Q: What surface of the target does this antibody Fv cover?

A: A mostly helical face of a DUF2913 family protein from the Klebsiella/Raoultella group, mixing hydrophobic and charged side chains. The structures and shifts in binding are all computed, and none is confirmed by measurement.

Q: Here is the target: MNNSRPDINHQQKMADTEHFLWCALIALHLSRIDGKTPSPLMEHIFLQNWLVTAKKQRRFPQTVAKDIDYLIQLSRDLGPSAKLGQRLDTLWKTSIIRPQEDSPLSRLTRVIRILKCQGWSDITLKQRSWTAVKHVDINTEAPAIFILGIDLVECFSDAGDLTKSMDILSTGDADILFNAFKTEGLTIKMHPKKQSYFTIEN

And the starting binder: VH: QVQLVESGGGVVQPGRSLRLSCAASGFTFEYYWMHWVRQAPGKGLEWVALIRENPSKKYYSDSVKGRFTISRDNSKNTLYLQLKSLRPDDTAVYYCVGDLPLSAFYGMTHWGQGTLVTVSS VL: DIQMTQSPSSLSASIGDRVTITCRASRHISDDLNWYQHKPGRAPKLLIYEASYLAAGVPSRFSGSGSGTDFTFTISSLQPEDFATYYCQQDYSNRYAFGGGTKVDIK

The two are predicted to dock like this:
């Protein structure tokens, strides 16, 4: 039996590539926070070593092995002129906005990733918990975005299009929330009557 | 909007020279391997030349090696092909092509509209 | 250079037919074989890469298989928009090559 359809294999390659690029960017981000990459040259050396180590340790699926080899070769061929950090960032942003996966649902997933990178939690609630939270002022120490789990099924089509407006709750800074949604091209508005509630408009 | 716009084609006599240009926009040109591909009237696609991200890495088909020179200027987002010692069998539409060798973006996915080169007396 | 021999050079088919095109490399090229669709007046479109991966947005009726030197491209049920010329192309070496093309015409 041929258990590998071409379109399924491509989607898996895209997902594996996205994950690989994400991990590279996180590694670079952590190195910057630790003060280990204060210059373009040091960033280049860090990323080159990270790629070589990732290959040697087989950290990633075979589906991206050629990608890792290409980037290692590029890093050696161009040195710091490869602009690996900028290149990885551009490629990652492009990989998460794919024609088949550039849907309102995929954009919401990326909003949640942006918020989590800024220290937010994402909390998916069942209906009973959502009802309880909805009737009380939310005052938490950590910023969080709350989503009703059934709304992910009911407000989105099978293709990921938003077919109904969808409510979310936020305990975090509203400006951070609005900027994250704006970055991904989703419109939200404050709920006119309920504090801490926002509506993703279809 | 990915755009590749070729220019510089025309009618030339055998033995003469011509320079083709390709202006790129809507994507990060310096990340791409760039190709020239041609199609003679009534014939199939023929790969002509490749220039990699490192502009010193250039590759040519046997049919044009020694006569054609591919080059790029990343600061101007422009690809070039210098055609020398033109022959009648170089008559073709010449396409500018972008190719990213990363699996998520793999292949010759960016094509221009082509520019016609006619070599005749 | 690596030569790509594509067969047949042309074929006639009806809507709904299964279409099969073959491509042979003059030497081993692993799975570094791509398939393109080309319609007059349009840019070629990548359909299959690395012998068997379906490119983004390409319908599942298109498929590819093979490795080494012998490769096959299949349209499982031909649609009106599939009448075009199809090319295999190797990128195993930095000196790329296309096959001669297969024109698929309506019967």

How are residues labelled?

A: Binder residues carry HC or LC for heavy or light chain; the rest are the target's. Numbering is sequential along each chain, not by an antibody scheme.

Q: Does the candidate with LC Asp31 to Gln and LC Glu50 to Trp hold the target more tightly?

A: Seemingly not; its predicted grip loosens. The acids form salt bridges with Lys66 and Lys13, respectively. The glutamine finds no lasting partner, and the tryptophan lies against Lys13, Thr63 and Lys66, apparently a poor trade for charge pairing.

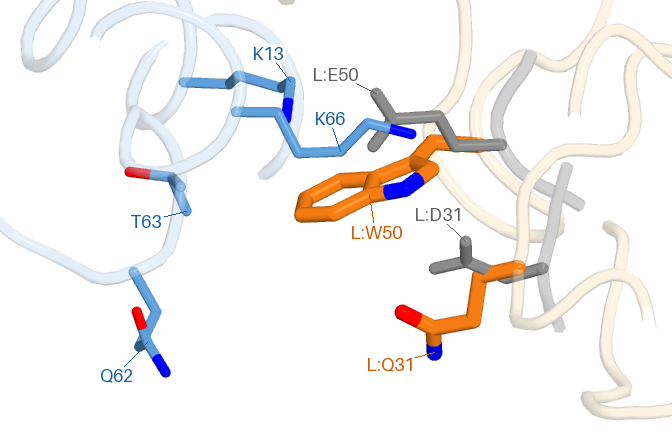
LC Asp31 to Gln and LC Glu50 to Trp near Lys13 and Lys66, with old side chains gray, new ones orange and the target blue. Each close-up shows one of several predicted models, with close polar atoms joined by dashes; a bond that most other predictions lack is treated as absent in the text.

Q: Would HC Tyr31 to Phe with HC Leu102 to Phe be expected to raise or lower binding?

A: Raise it, by prediction, making this the incumbent, the design to build on. In CDR-H3, HC Phe102 keeps the leucine's contacts with Asp67, Tyr70 and Leu91 and adds Thr17, Phe20, Leu21 and Leu71, plausibly filling a hydrophobic pocket. In CDR-H1, HC Phe31 stays on Arg87 and Thr90, adding Gln86 and a backbone hydrogen bond to Arg87, while HC Glu30 gains a salt bridge with Lys83. Either change could be responsible.

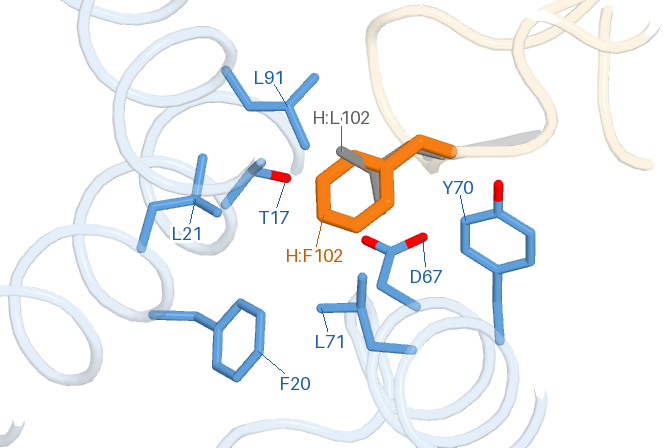
HC Leu102 to Phe among Phe20, Leu21, Tyr70, Leu71 and Leu91.

Q: Is HC Pro101 to Leu with HC Phe105 to Arg modelled to bind more tightly than the incumbent?

A: No; predicted binding is far weaker. The proline rests on Tyr70 and the phenylalanine on Leu91, Thr94 and Ser95, but neither replacement settles on the target. Arginine probably suits that uncharged patch poorly, and proline may help shape the loop.

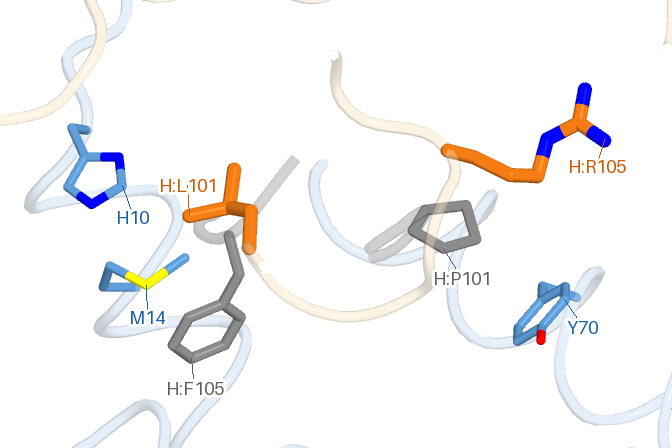
HC Pro101 to Leu and HC Phe105 to Arg near His10, Met14 and Tyr70, with the old binder overlaid on the new pose.

Q: Do HC Arg52 to Ser and HC Ser103 to Ala give the target a stronger partner?

A: No, a far weaker one is predicted. HC Ala103 touches Thr17 and keeps the backbone hydrogen bond to Asp67, but lacks the hydroxyl that also bonds there. In CDR-H2, HC Arg52 only grazes Asp77 and its replacement makes no stable contact, though losing positive charge near that acid may matter.

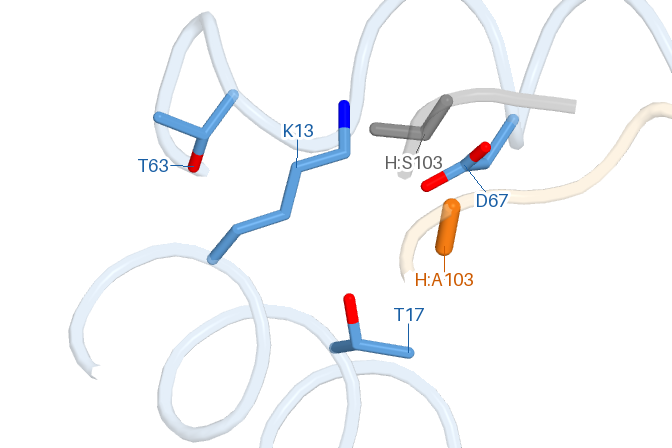
HC Ser103 to Ala beside Lys13, Thr17 and Asp67.

Q: Will HC Phe102 to Trp and LC Tyr49 to Leu let the binder engage more strongly?

A: No, less strongly, as modelled. The tryptophan stays in the pocket and hydrogen-bonds to Thr17 and Asp67, but loses Tyr70. Framework residue LC Tyr49 hydrogen-bonds to His10 and leans on Lys13, whereas leucine only brushes His10. LC Asp31 also loses its salt bridge.

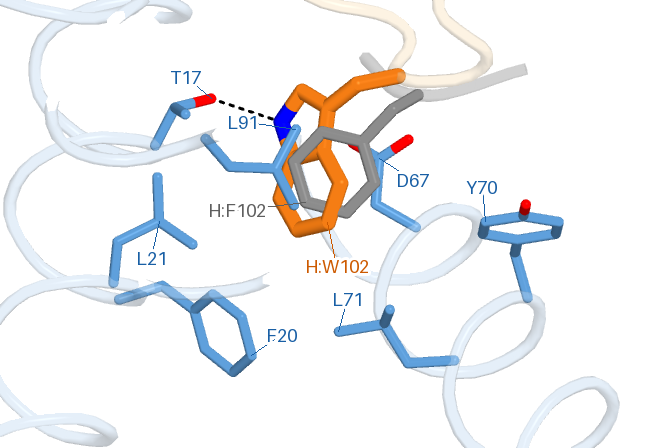
HC Phe102 to Trp among Thr17, Asp67, Tyr70 and Leu91.

Q: Good or bad for binding: HC Phe105 to Leu with HC Met108 to Lys?

A: Good, by prediction, and both carry forward. The leucine keeps Thr94 and Ser95 but gives up Leu91, and neither residue at HC 108 steadily touches the target. These contacts don't explain the gain, though elsewhere HC Phe31 reaches Lys83, HC Ala104 reaches Lys13 and HC Tyr106 reaches Ile97.

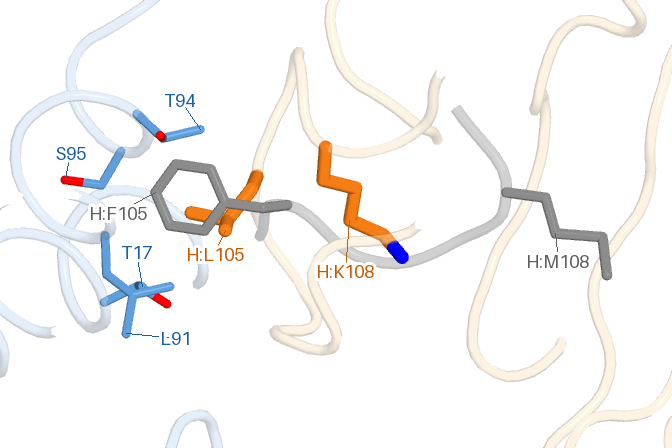
HC Phe105 to Leu and HC Met108 to Lys near Leu91, Thr94 and Ser95, with the old binder overlaid on the new pose.

Q: Does HC Leu100 to Ile with LC Leu54 to Tyr tighten the hold?

A: Seemingly not; the modelled hold loosens. Isoleucine keeps the Leu91 contact. In CDR-L2, tyrosine retains Pro6, Asp7 and His10 and adds a hydrogen bond to Asp7. However, HC Tyr106 leaves Ile97, Arg98 and Pro99, perhaps because isoleucine's branching near the backbone disturbs CDR-H3.

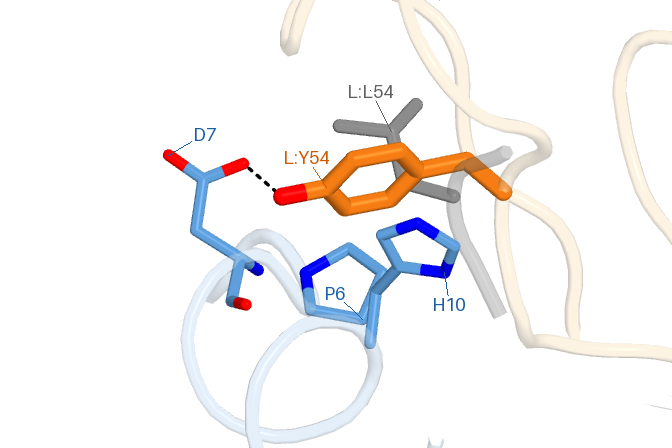
LC Leu54 to Tyr beside Pro6, Asp7 and His10.

Q: Would HC Phe102 to Leu with HC Leu105 to Phe be expected to raise or lower binding?

A: Lower it sharply, the prediction says. HC Phe105 regains Leu91, but HC Leu102 no longer reaches Thr17, Phe20, Leu21 or Leu71, and HC Ala104 leaves Lys13 and Met14. An underfilled pocket is the likelier cause.

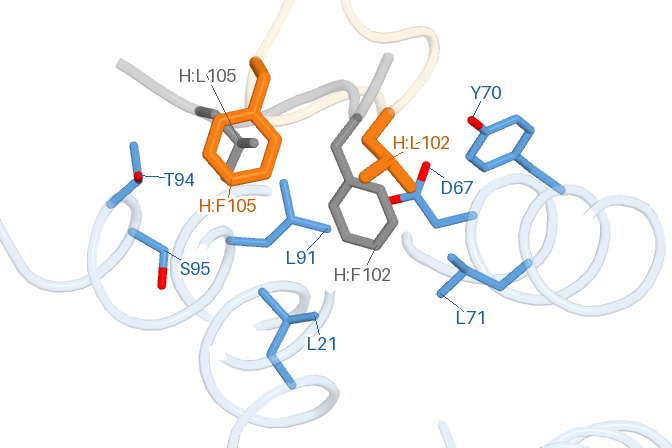
HC Phe102 to Leu and HC Leu105 to Phe near Leu21, Tyr70, Leu91 and Thr94.

Q: Is HC Asp99 to Arg with HC Leu105 to Phe expected to bind more tightly than the incumbent?

A: Yes, tighter binding is predicted, and both are kept. The ring adds Met14, Thr17 and Leu91 to the leucine's Thr94 and Ser95. HC 99 has no lasting contact before or after, so any effect is presumably indirect. HC Lys108 now hydrogen-bonds to the Thr94 backbone and HC Ser103 to Lys13, although hydrogen bonds to Arg87, Asp77 and Asp67 lapse.

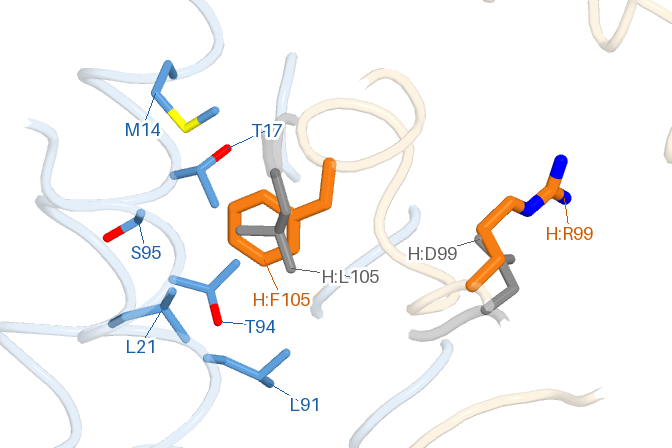
HC Asp99 to Arg and HC Leu105 to Phe, with Met14, Thr17, Leu91 and Thr94.

Q: Do HC Leu100 to Phe and HC Phe105 to Tyr make a stronger partner?

A: No, a weaker one is expected. HC Phe100 keeps Leu91 but trades Thr94 for Arg87. HC Tyr105 hydrogen-bonds to the Leu91 backbone yet loses Met14 and Thr17, and HC Phe102 slips off Leu21. The added bulk may spoil the loop's fit.

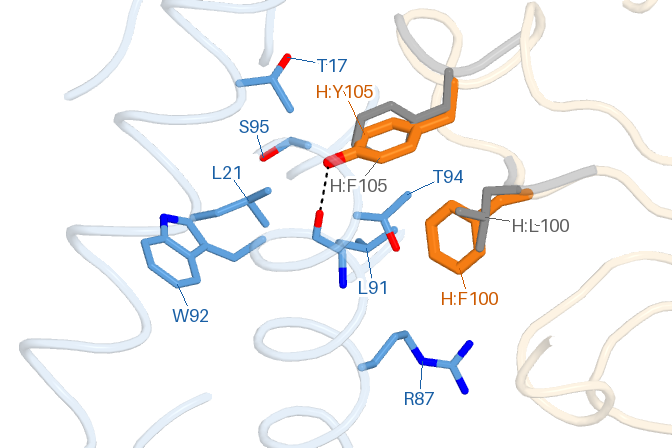
HC Leu100 to Phe and HC Phe105 to Tyr near Arg87, Leu91 and Thr94.

Q: Will HC Glu30 to Asp and HC Phe102 to Ala strengthen engagement?

A: No, computed engagement is far weaker. The shorter acid loses the Lys83 salt bridge, and alanine all but vacates the pocket, only skimming Asp67 and Leu91. Both side chains appear too short.

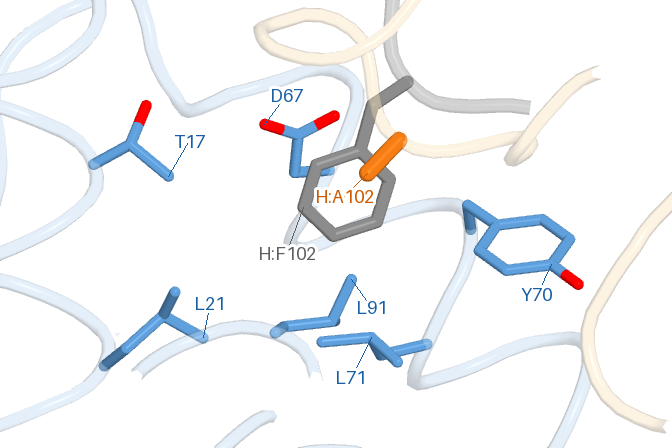
HC Phe102 to Ala among Leu21, Asp67, Tyr70 and Leu91.

Q: Good or bad: HC Phe105 to Leu with LC Tyr49 to Trp?

A: Bad, by prediction. Leucine loses Met14 and Thr17, while tryptophan touches Lys13 and Met14 but forfeits the His10 hydrogen bond. Since HC Leu105 features in an earlier gain, suspicion leans toward the tryptophan, without proof.

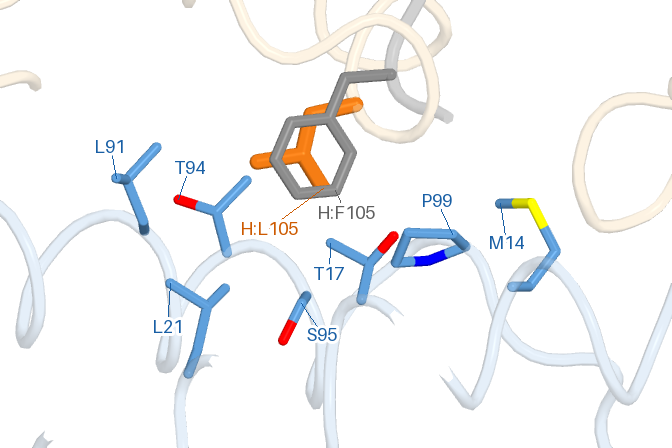
HC Phe105 to Leu beside Met14, Thr17, Leu91 and Thr94.

Q: Does the candidate with HC Phe105 to Ser and LC Tyr49 to Asn grip more tightly?

A: Seemingly not; its predicted grip loosens greatly. Neither small polar residue stays in contact, abandoning the patches around Leu91 and His10. The binder shifts position, suggesting that the rings help seat it.

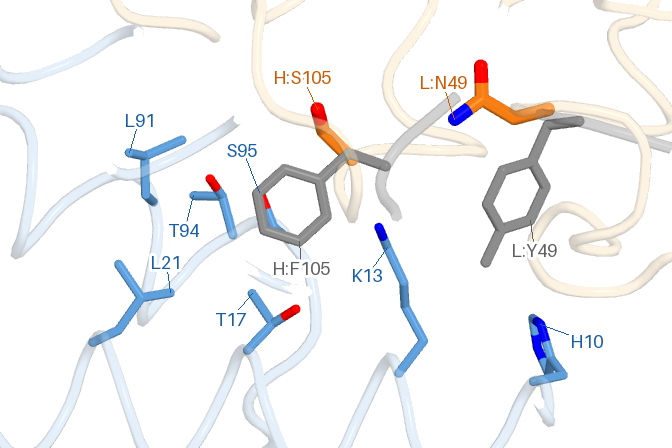
HC Phe105 to Ser and LC Tyr49 to Asn near His10, Lys13 and Leu91.

Q: Would HC Glu53 to Trp with HC Lys108 to Asn be predicted to raise or lower binding?

A: Lower it, and the computed drop is large. In CDR-H2, tryptophan keeps Leu74 and reaches Arg87 but loses the glutamate's hydrogen bond to Tyr70. Asparagine loses the lysine's bond to the Thr94 backbone, probably for lack of reach.

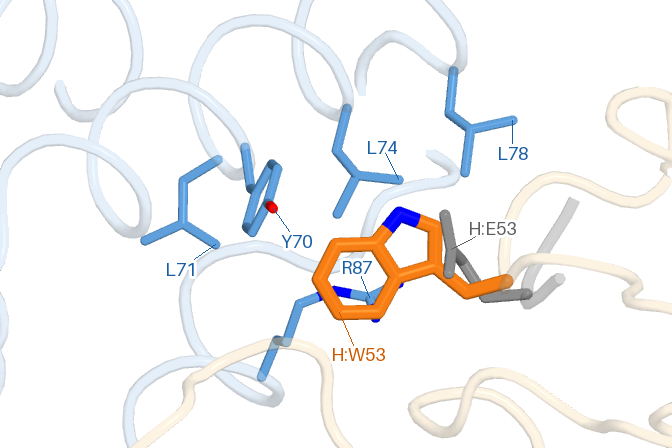
HC Glu53 to Trp beside Tyr70, Leu74 and Arg87.

Q: Is LC Asp31 to Leu with LC Glu50 to Leu expected to bind more tightly?

A: No; modelled binding is weaker. The salt bridges to Lys66 and Lys13 vanish, leaving only a glancing touch from LC Leu50 on Lys13. Removing this pair of acids again costs something, suggesting that these lysines prefer charged partners.

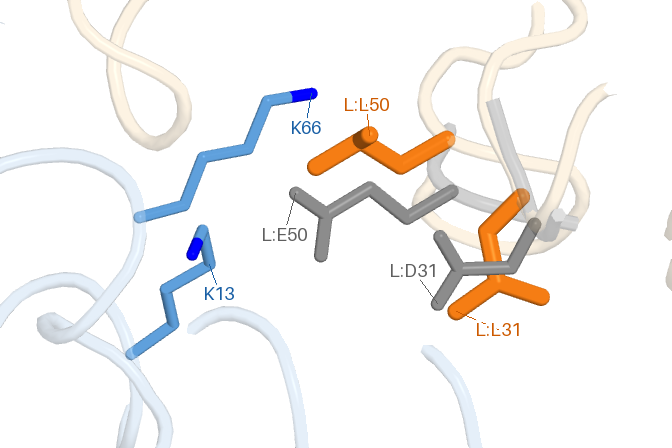
LC Asp31 to Leu and LC Glu50 to Leu near Lys13 and Lys66.

Q: Do HC Phe31 to His and HC Ala104 to Asn make a stronger partner?

A: No, a much weaker one, by prediction. Histidine keeps Arg87 but loses Lys83, Gln86 and Thr90, and HC Glu30 loses its salt bridge. Asparagine gives up the alanine's contacts with Lys13 and Met14. Both sites may prefer less polar side chains.

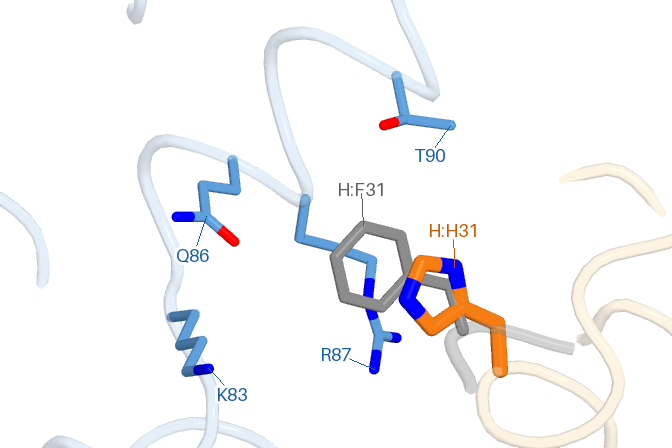
HC Phe31 to His beside Lys83, Gln86, Arg87 and Thr90.

Q: Will HC Ala104 to Tyr and LC Tyr49 to Gln let it engage more strongly?

A: No, less strongly, as computed. HC Tyr104 adds His10 and Thr17 to Lys13 and Met14, but LC Gln49 loses its hold on His10 and Lys13. The new ring apparently cannot make up for the old one.

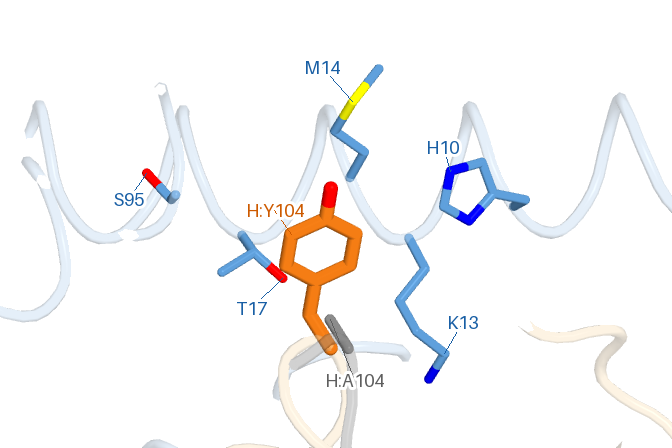
HC Ala104 to Tyr among His10, Lys13, Met14 and Thr17.

Q: Which design comes out best?

A: The one carrying HC Tyr31 to Phe, HC Asp99 to Arg, HC Leu102 to Phe and HC Met108 to Lys. It is predicted to bind far better than the start, with a confidently modelled interface.

Its sequence: VH: QVQLVESGGGVVQPGRSLRLSCAASGFTFEFYWMHWVRQAPGKGLEWVALIRENPSKKYYSDSVKGRFTISRDNSKNTLYLQLKSLRPDDTAVYYCVGRLPFSAFYGKTHWGQGTLVTVSS VL: DIQMTQSPSSLSASIGDRVTITCRASRHISDDLNWYQHKPGRAPKLLIYEASYLAAGVPSRFSGSGSGTDFTFTISSLQPEDFATYYCQQDYSNRYAFGGGTKVDIK

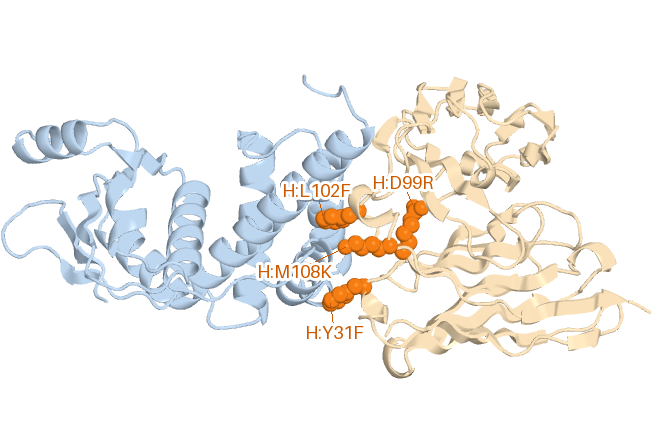
The final complex, with the target pale blue, the binder pale orange and changed side chains as orange spheres.

Q: What does this target want from a binder?

A: Because changes come in pairs, individual roles are inferred. The predictions favor phenylalanine at HC 102, in the pocket lined by Leu21, Tyr70, Leu71 and Leu91, with phenylalanine or leucine at HC 105 and phenylalanine at HC 31 against Arg87 and Thr90.

Around that core, they favor acids at HC 30, LC 31 and LC 50 facing target lysines, and hydrogen bonds from LC Tyr49, HC Glu53, HC Ser103 and HC Lys108. They disfavor shrinking HC 102, putting charged or small polar residues at HC 105, replacing LC Tyr49, and trading charge pairs for bulk.